Designing an antibody against a DUF3768 protein

A phenylalanine sits on a loop beside an aspartate, offering a binder a broad aromatic face in polar surroundings. It belongs to our target, a DUF3768 domain-containing protein from Alphaproteobacteria. The binder is an antibody Fv with a heavy chain (HC) and a light chain (LC). All structures and outcomes here are unverified predictions from a structural model, not measurements.

Target: MNDAAKIAILNDRARQTFMDCRVVITQGIQSLGETATAEILSAVQSFDAFTADNDPYGEHDFGKIIYAGTDVFWKWDYYDLDFTMHSPDPTDTTVTARVLTIMLAEEY

Starting design: VH: QVQLVQSGAEVKKPGSSVKVSCKASGGTFSRDEVSWVRQAPGQGLEWMGGIIFFLGAANYAQKFQGRVTITADESTSTAYMELSSLRSEDTAVYYCARARLSATDGDGFDVWGQGTMVTVSS VL: QSVLTQPPSVSGAPGQRVTISCTGGNSYIGLFSYVHWYQQLPGAAPKLLIYGNNQRASGVPDRFSGSQSGTSASLAITGLQADDEADYYCQSYNLVLNADFFGGGTQLTVL

This is the structural model for those sequences.
């Protein structure tokens, strides 16, 4: 299994469960209110619309959903455990802190 | 060992604003969340809001939305909390507290400032 | 009105075990929520005891322990000492509300 496939498995499991990662919701998402935020979180967890155009390396590290006419982005970032730089190896959970950011497209 | 040092006590009139500072000593806030928690005399702890420094992402308790602004200055490792339209119920000790980000577990507020007494009276 | 419910007070004799509950319903404890516990001595800032449901903070003796099950969390203190007399708070983060919440606090008396 190549590195992109390993990363996609790790990213999908973390996104679908919100476990083994940090989930960050921006001020723009919070300002939509509690019901909208809950529905957006659910839509991010169930996202599966990866294509060659939007996911060319097969890592499942970014996606777009539309909520009530508003474009919402989610993305993974990989940090070292001290949050000072990029992870040395995103396939190795023992050296990687995964951060899922959920934001309005205009906040990207 | 990081310590959080807050600005000094304030006496304010109703309708005014207060801005409390929280500076990291012996470290930085670069990858931390800093929150503001208040405690009225004889009462429990009440979370007001927080900010994740490297994202500049602030979030607020619904009760304080529109009255509180939390900001960060990375160059000085200082967080600020400004509370506007003060009333007597806002008399409290205001704490800053930081949570170190972790990869997999929830983080608690492991370092607290000394507290800043804000008294709102005529 | 705290959304995390703690008993207002508990008591125990030296050497005994006490538990302090924290109940938040489905929205505040259980679903990907971590519960943290703090001790506050009179006149002092709170001190972290337990984070991530059951992890002891640095320097906290192992007679303090935390657990979480369903919509409830619990702080247990064994070998109760006079110095444990303090207020205790639970705290959780609610992802949907993007907010932290503290329990109302529990006053522990050592008799």
């Amino acid at each position: 299994m190549n590195d992109a496939a390993k990363i996609a498995i790790l990213n999908d499991r973390a996104r679908q469960t919100f476990m083994d990662c940090r989930v960050v919701i921006t001020q723009g998402i919070q300002s939509l209110g509690e019901t909208a935020t809950a529905e957006i979180l659910s839509a991010v967890q169930s996202f599966d619309a990866f294509t060659a155009d939007n996911d060319p390396y097969g890592e499942h590290d970014f996606g777009k959903i539309i909520y009530a006419g508003t474009d919402v982005f989610w993305k993974w970032d990989y940090y070292d455990l001290d949050f000072t730089m990029h992870s040395p190896d995103p396939t190795d959970t023992t050296v990687t802190a995964r951060v899922l950011t959920i934001m309005l497209a205009e906040e990207y | 060992q990081v310590q959080l040092v807050q600005s000094g006590a304030e006496v304010k009139k109703p309708g005014s604003s207060v801005k409390v500072s929280c500076k990291a000593s012996g470290g930085t806030f670069s990858r931390d969340e800093v929150s503001w928690v208040r405690q009225a005399p004889g009462q429990g702890l009440e979370w007001m809001g927080g900010i994740i420094f490297f994202l500049g992402a602030a979030n607020y308790a619904q009760k304080f939305q529109g009255r509180v602004t939390i900001t960060a200055d990375e160059s000085t490792s200082t967080a600020y909390m400004e509370l506007s339209s003060l009333r007597s119920e806002d008399t409290a000790v205001y704490y800053c507290a930081r949570a170190r980000l972790s990869a997999t577990d929830g983080d608690g507020f492991d370092v607290w400032g000394q507290g800043t007494m804000v008294t709102v009276s005529s | 009105q705290s959304v995390l419910t703690q008993p207002p007070s508990v008591s125990g004799a030296p050497g005994q075990r006490v538990t302090i509950s924290c109940t938040g319903g489905n929205s505040y404890i259980g679903l990907f929520s971590y519960v943290h516990w703090y001790q506050q001595l009179p006149g002092a800032a709170p001190k972290l005891l337990i984070y991530g449901n059951n992890q002891r903070a640095s320097g906290v003796p192992d007679r303090f322990s935390g657990s979480q099950s369903g919509t409830s969390a619990s702080l247990a203190i064994t070998g109760l000492q006079a110095d444990d007399e303090a207020d205790y708070y639970c705290q959780s983060y609610n992802l949907v509300l993007n907010a932290d919440f503290f329990g109302g606090g529990t006053q522990l008396t050592v008799l």

Numbering is sequential along each chain. Binder residues carry HC or LC; all others are the target's.

That phenylalanine is F83, initially touched by HC R31 and HC L101. HC L55 and HC D107 meet a strand at V24 and R22, respectively. In CDR-L3, LC L95 lies against F18, V23, I25 and L41, while LC V96 rests on a helix at E34 and A38. Each trial is compared with the parent sequence, the best design so far.

Trial 1, HC F54L with LC L95F, is predicted to impair binding. HC F54 in CDR-H2 had rested on Y79, and LC L95 in its hydrophobic patch. The variant cannot be placed reliably, so its contacts are unknown; one possibility is that a rigid ring fits the leucine's space poorly.

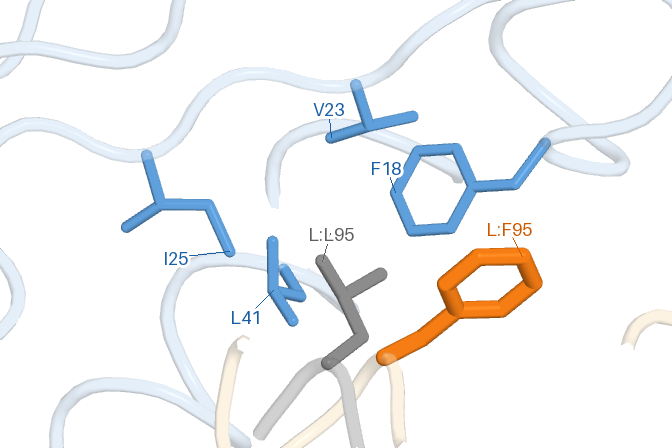
LC L95F beside target F18, V23, I25 and L41, with the old side chain gray, the new one orange and target residues blue. Throughout, dashed lines are the polar contacts of just the one model drawn; the text counts only contacts that most of the models share.

Trial 2 combines HC R31L and LC F32D, and ranks far worse. HC R31 in CDR-H1 had covered F83 and hydrogen-bonded to its backbone, which a leucine side chain cannot do. LC F32 in CDR-L1 had only grazed F18 and Q45. No dependable complex emerges to separate the two effects.

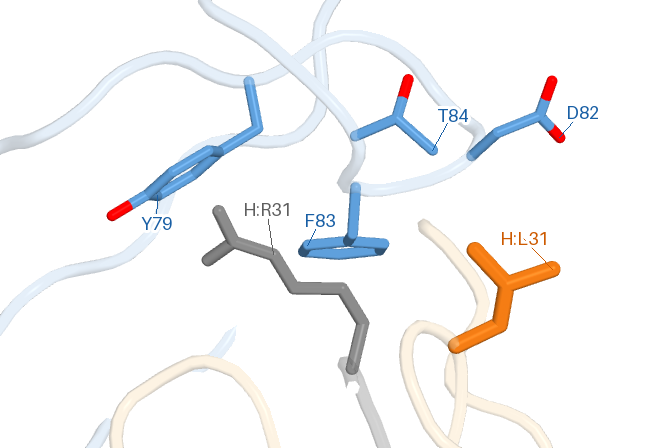
HC R31L near target Y79, D82, F83 and T84.

With HC S30R/A103S/D105E in trial 3, the modelled interaction gets stronger, and this becomes the parent sequence. HC S30 had no lasting contact, whereas arginine lies along D82, F83 and T84 and bonds to the F83 backbone. The two CDR-H3 substitutions give up contacts with A97 and, faintly, R22. As the binder shifts, LC F32 gains L41 and S42, while LC N98 loses its hydrogen bonds to I25 and Q30. The arginine's reach plausibly helps, though it is not tested alone.

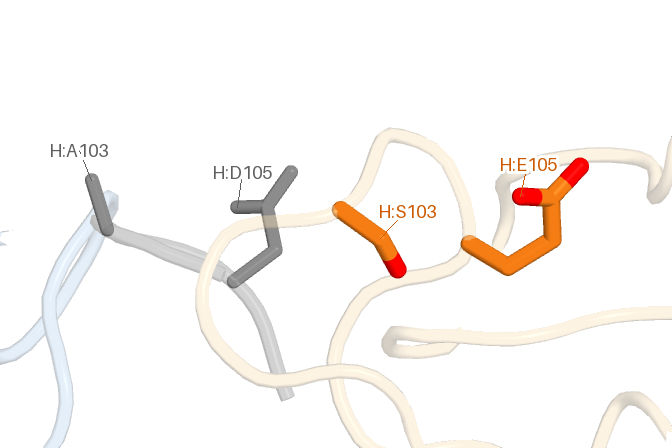
HC A103S/D105E, with the old binder laid onto the new pose and no target residue close enough to draw.

Trial 4, LC Y34G/L95I, underperforms badly in silico. Glycine removes the tyrosine's hydrogen bond to the T17 backbone. Isoleucine keeps F18 and V23 but misses I25 and L41, perhaps because it branches nearer the backbone. In the shifted complex, HC S103 gains C21 and A97, but LC F32 leaves L41 and S42.

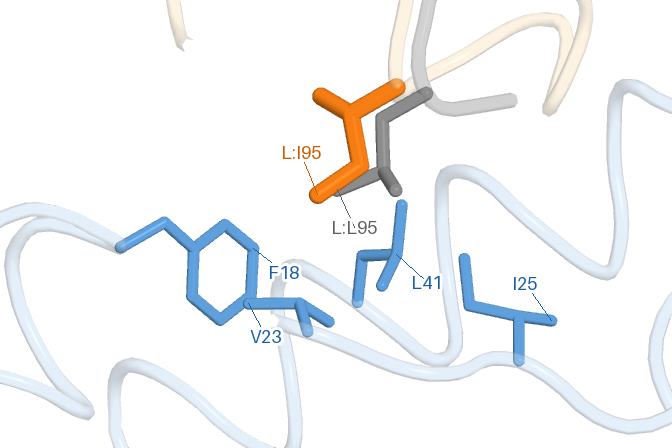
LC L95I against target F18, V23, I25 and L41.

In trial 5, HC T28Y/R30V/R31L with LC V96F is expected to be a much weaker binder. HC T28 had no steady partner, but both arginines had held the F83 loop, and LC V96 had nestled against E34, T37 and A38. No trustworthy pose is found; stripping the loop of both arginines is one plausible cause.

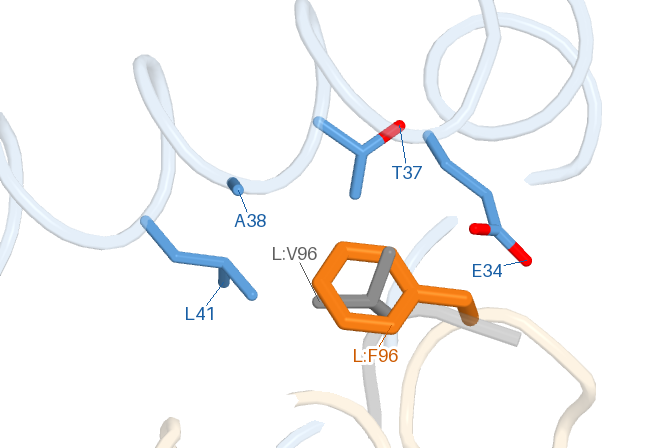
LC V96F near target E34, T37, A38 and L41.

Trial 6, HC R30S/S102R/E105D, ranks worse. Back as serine, HC position 30 merely brushes D82 and F83, and LC F32 loses S42. HC positions 102 and 105 have no steady contact before or after, which supports the inference that HC R30 is useful.

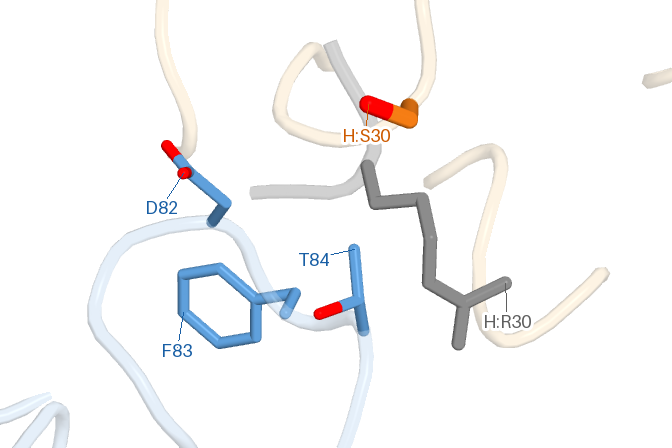
HC R30S beside target D82, F83 and T84.

HC E33R/I52W/L55F/S102K, in trial 7, is predicted to impair binding severely. HC E33 had formed a salt bridge with R22, so arginine there could turn attraction into repulsion. Larger rings also replace HC I52, which skimmed R22, and HC L55, which lay on V24; HC S102 had no steady partner. Without a credible pose, charge and crowding both remain conjectures.

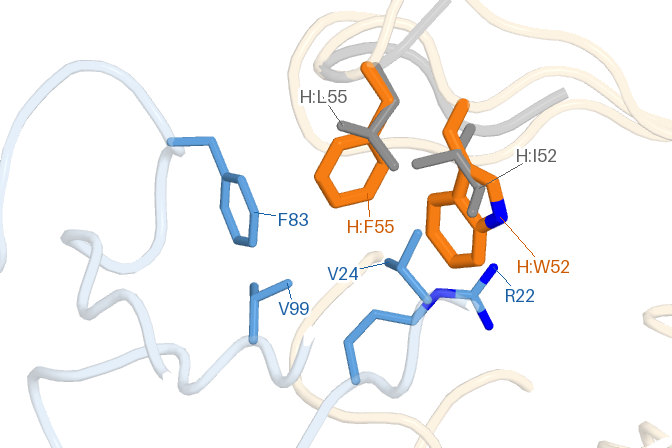
HC L55F/I52W near target R22, V24, F83 and V99.

The modelled interaction gets weaker with LC V96H/N98T in trial 8. Histidine keeps A38 but trades E34 and T37 for L41. Threonine meets I25 and hydrogen-bonds to Q30, which the asparagine hardly reached. The binder shifts, and HC R31 gains a salt bridge with D82, but HC R30 lets go of F83. Local gains can evidently accompany losses elsewhere.

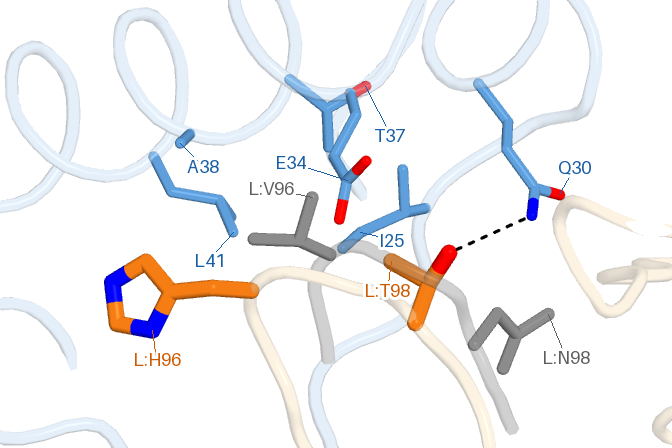
LC V96H/N98T among target I25, Q30, E34, T37, A38 and L41.

Trial 9 pairs HC R30L/L101Q with LC V96M/N98H and ranks far worse. It removes the arginine bonded to F83, the leucine lying on R22 and F83, and the compact valine on the helix, along with an asparagine that scarcely met Q30. The model settles on no clear complex, leaving the cause open.

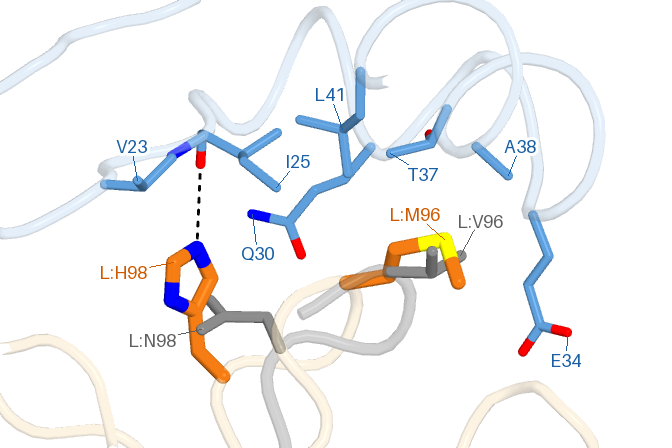
LC V96M/N98H near target I25, Q30, E34, T37 and A38.

In trial 10, HC L101S/S102T/T104S with LC S27R outperforms the parent sequence in silico and replaces it. HC S101 retains little of the leucine's contact with R22 and F83, and HC F54 leaves Y79. However, three previously idle positions engage: HC T102 and HC S104 form backbone-to-backbone hydrogen bonds with C21, the latter also meeting F18 and V23, and LC R27 makes a salt bridge with E34. Small side chains may let CDR-H3 approach the target backbone, although the new charge pair could matter as much.

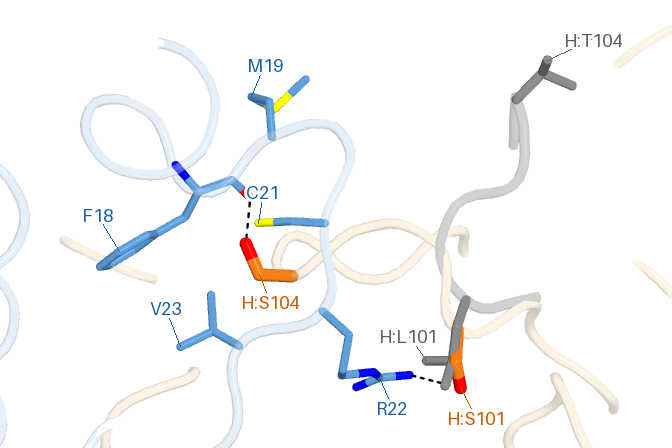
HC T104S/L101S near target F18, M19, C21, R22 and V23, with the old binder laid onto the new pose.

Trial 11, LC Y34I/N94S, is predicted to improve binding and becomes the parent sequence. By now the tyrosine only grazes F18, and neither replacement touches the target steadily. LC F32 gains Q45, hinting at an indirect effect, but the contacts do not really explain the result.

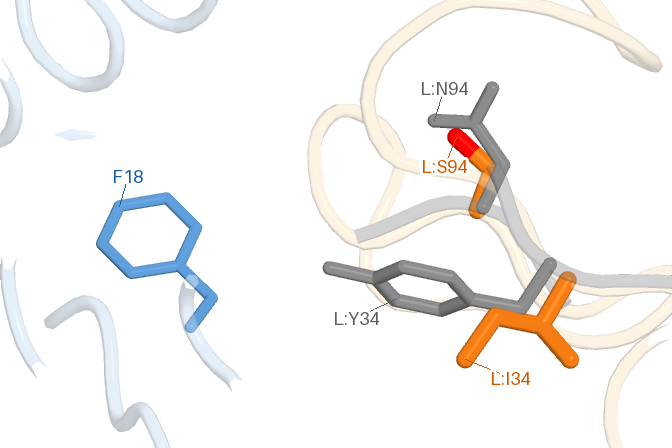
LC Y34I/N94S near target F18.

Trial 12, HC L55A/T102I with LC L95E, is expected to be a far weaker binder. The original residues had rested on V24, on A97, and on F18, V23 and L41, respectively. No reliable pose remains to inspect, but burying glutamate in that last, hydrophobic patch would probably be costly.

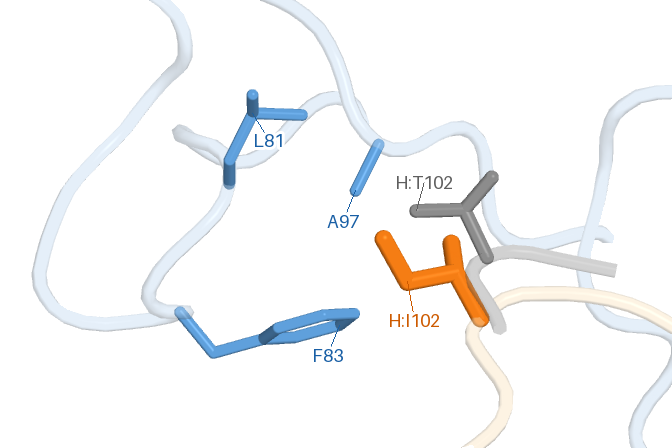
HC T102I near target L81, F83 and A97.

With HC F54I/S104G and LC V96N, trial 13 ranks much worse. HC F54 now spans F83 and V99 in the parent sequence; isoleucine reaches only F83. Glycine loses the backbone bond to C21, possibly through added flexibility, and asparagine keeps only A38 of the valine's partners. HC R30 also slips off F83, and HC L55 off V24.

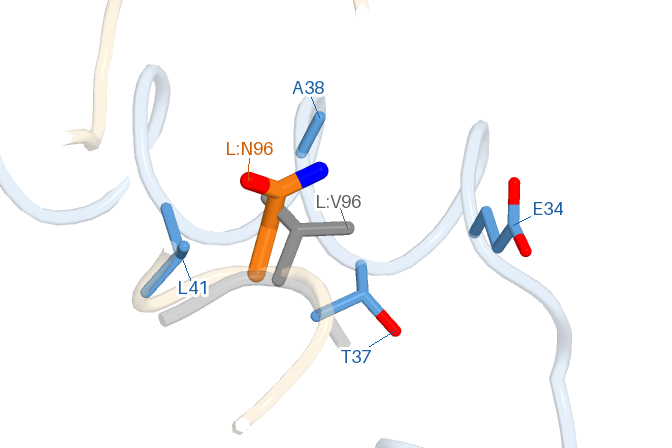
LC V96N beside target E34, T37, A38 and L41.

The modelled interaction weakens sharply in trial 14, HC F54N with LC V96H. Asparagine keeps F83 and bonds to the D82 backbone but loses V99, while histidine loses E34 and T37. HC R30 forfeits its backbone bonds to D82 and F83. The new polar contacts apparently cannot make up for the lost fit.

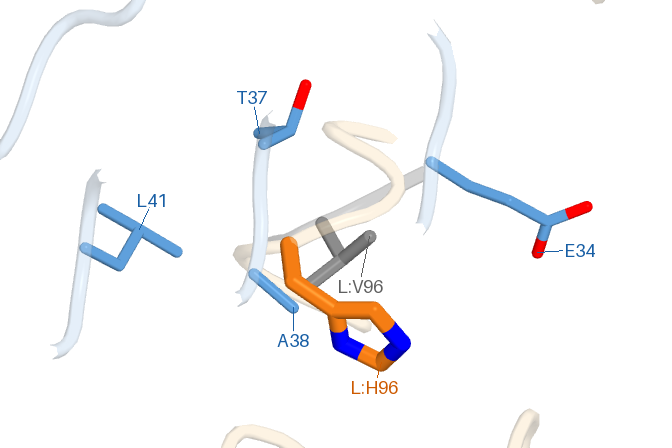
LC V96H beside target E34, T37, A38 and L41.

Trial 15, HC R31H/S103E with LC F32V, underperforms by a wide margin in silico. Histidine keeps F83 but loses the arginine's packing and backbone bond at L81. Glutamate gives up the serine's backbone bond to C21 and sits near D20, where like charges should repel. Valine loses the ring's whole footprint across F18, A38, L41, S42 and Q45. The salt bridge between HC E33 and R22 disappears too.

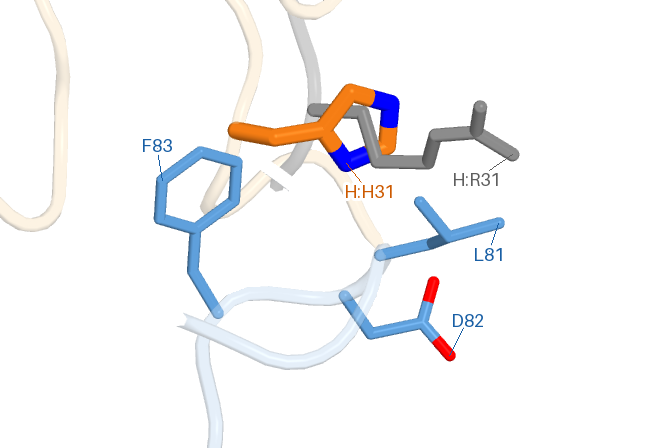
HC R31H near target L81, D82 and F83.

HC R31H with LC F32D/V96F, in trial 16, is predicted to impair binding greatly. Histidine again misses L81, and aspartate, short and charged, holds none of LC F32's partners. Phenylalanine at LC position 96 meets A38 and L41 but leaves E34 and T37, suggesting that extra bulk relocates the contact. New contacts with Q27 and Y79 appear, while HC R30 loses its packing on F83 and HC L55 leaves V24.

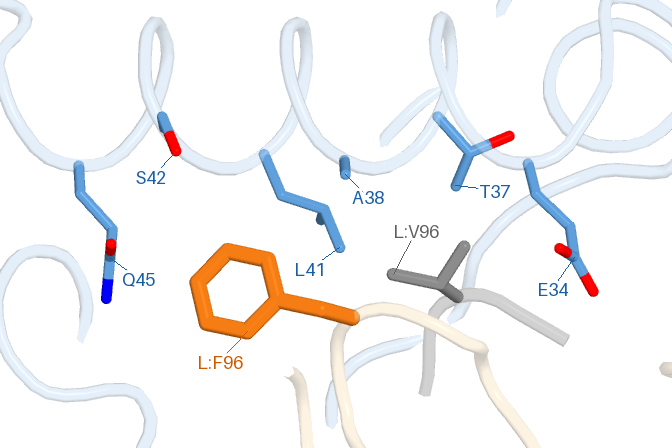
LC V96F near target E34, T37, A38, L41, S42 and Q45.

The best design overall comes from trial 11 and carries HC S30R/L101S/S102T/A103S/T104S/D105E and LC S27R/Y34I/N94S. It ranks far better than the start, with a confidently modelled interface.

Final design: VH: QVQLVQSGAEVKKPGSSVKVSCKASGGTFRRDEVSWVRQAPGQGLEWMGGIIFFLGAANYAQKFQGRVTITADESTSTAYMELSSLRSEDTAVYYCARARSTSSEGDGFDVWGQGTMVTVSS VL: QSVLTQPPSVSGAPGQRVTISCTGGNRYIGLFSIVHWYQQLPGAAPKLLIYGNNQRASGVPDRFSGSQSGTSASLAITGLQADDEADYYCQSYSLVLNADFFGGGTQLTVL

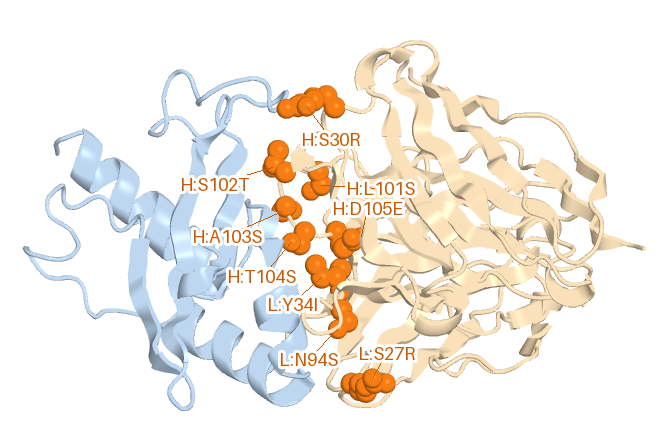
The whole final complex, with the target pale blue, the binder pale orange and side chains that differ from the start as orange spheres.

Because substitutions always come in groups, preferences at single positions are inferences. Around F83, the predictions favor long hydrogen-bond donors, HC R30 and HC R31, plus an aromatic HC F54 that extends to V99. Along the neighboring strand they favor acidic HC E33 opposite R22 and hydrophobic HC L55 on V24. Small polar residues at HC positions 101 to 104 accompany backbone pairing with C21 and contact with A97.

On the helical side, the predictions favor aromatic LC F32 spread from F18 to Q45, LC L95 on F18, V23 and L41, compact LC V96 against T37 and A38, and basic LC R27 beside E34, which LC L97 also touches. They argue against shortening the CDR-H1 arginines, enlarging LC V96, putting acids on the hydrophobic patch, and placing like charges next to R22 or D20.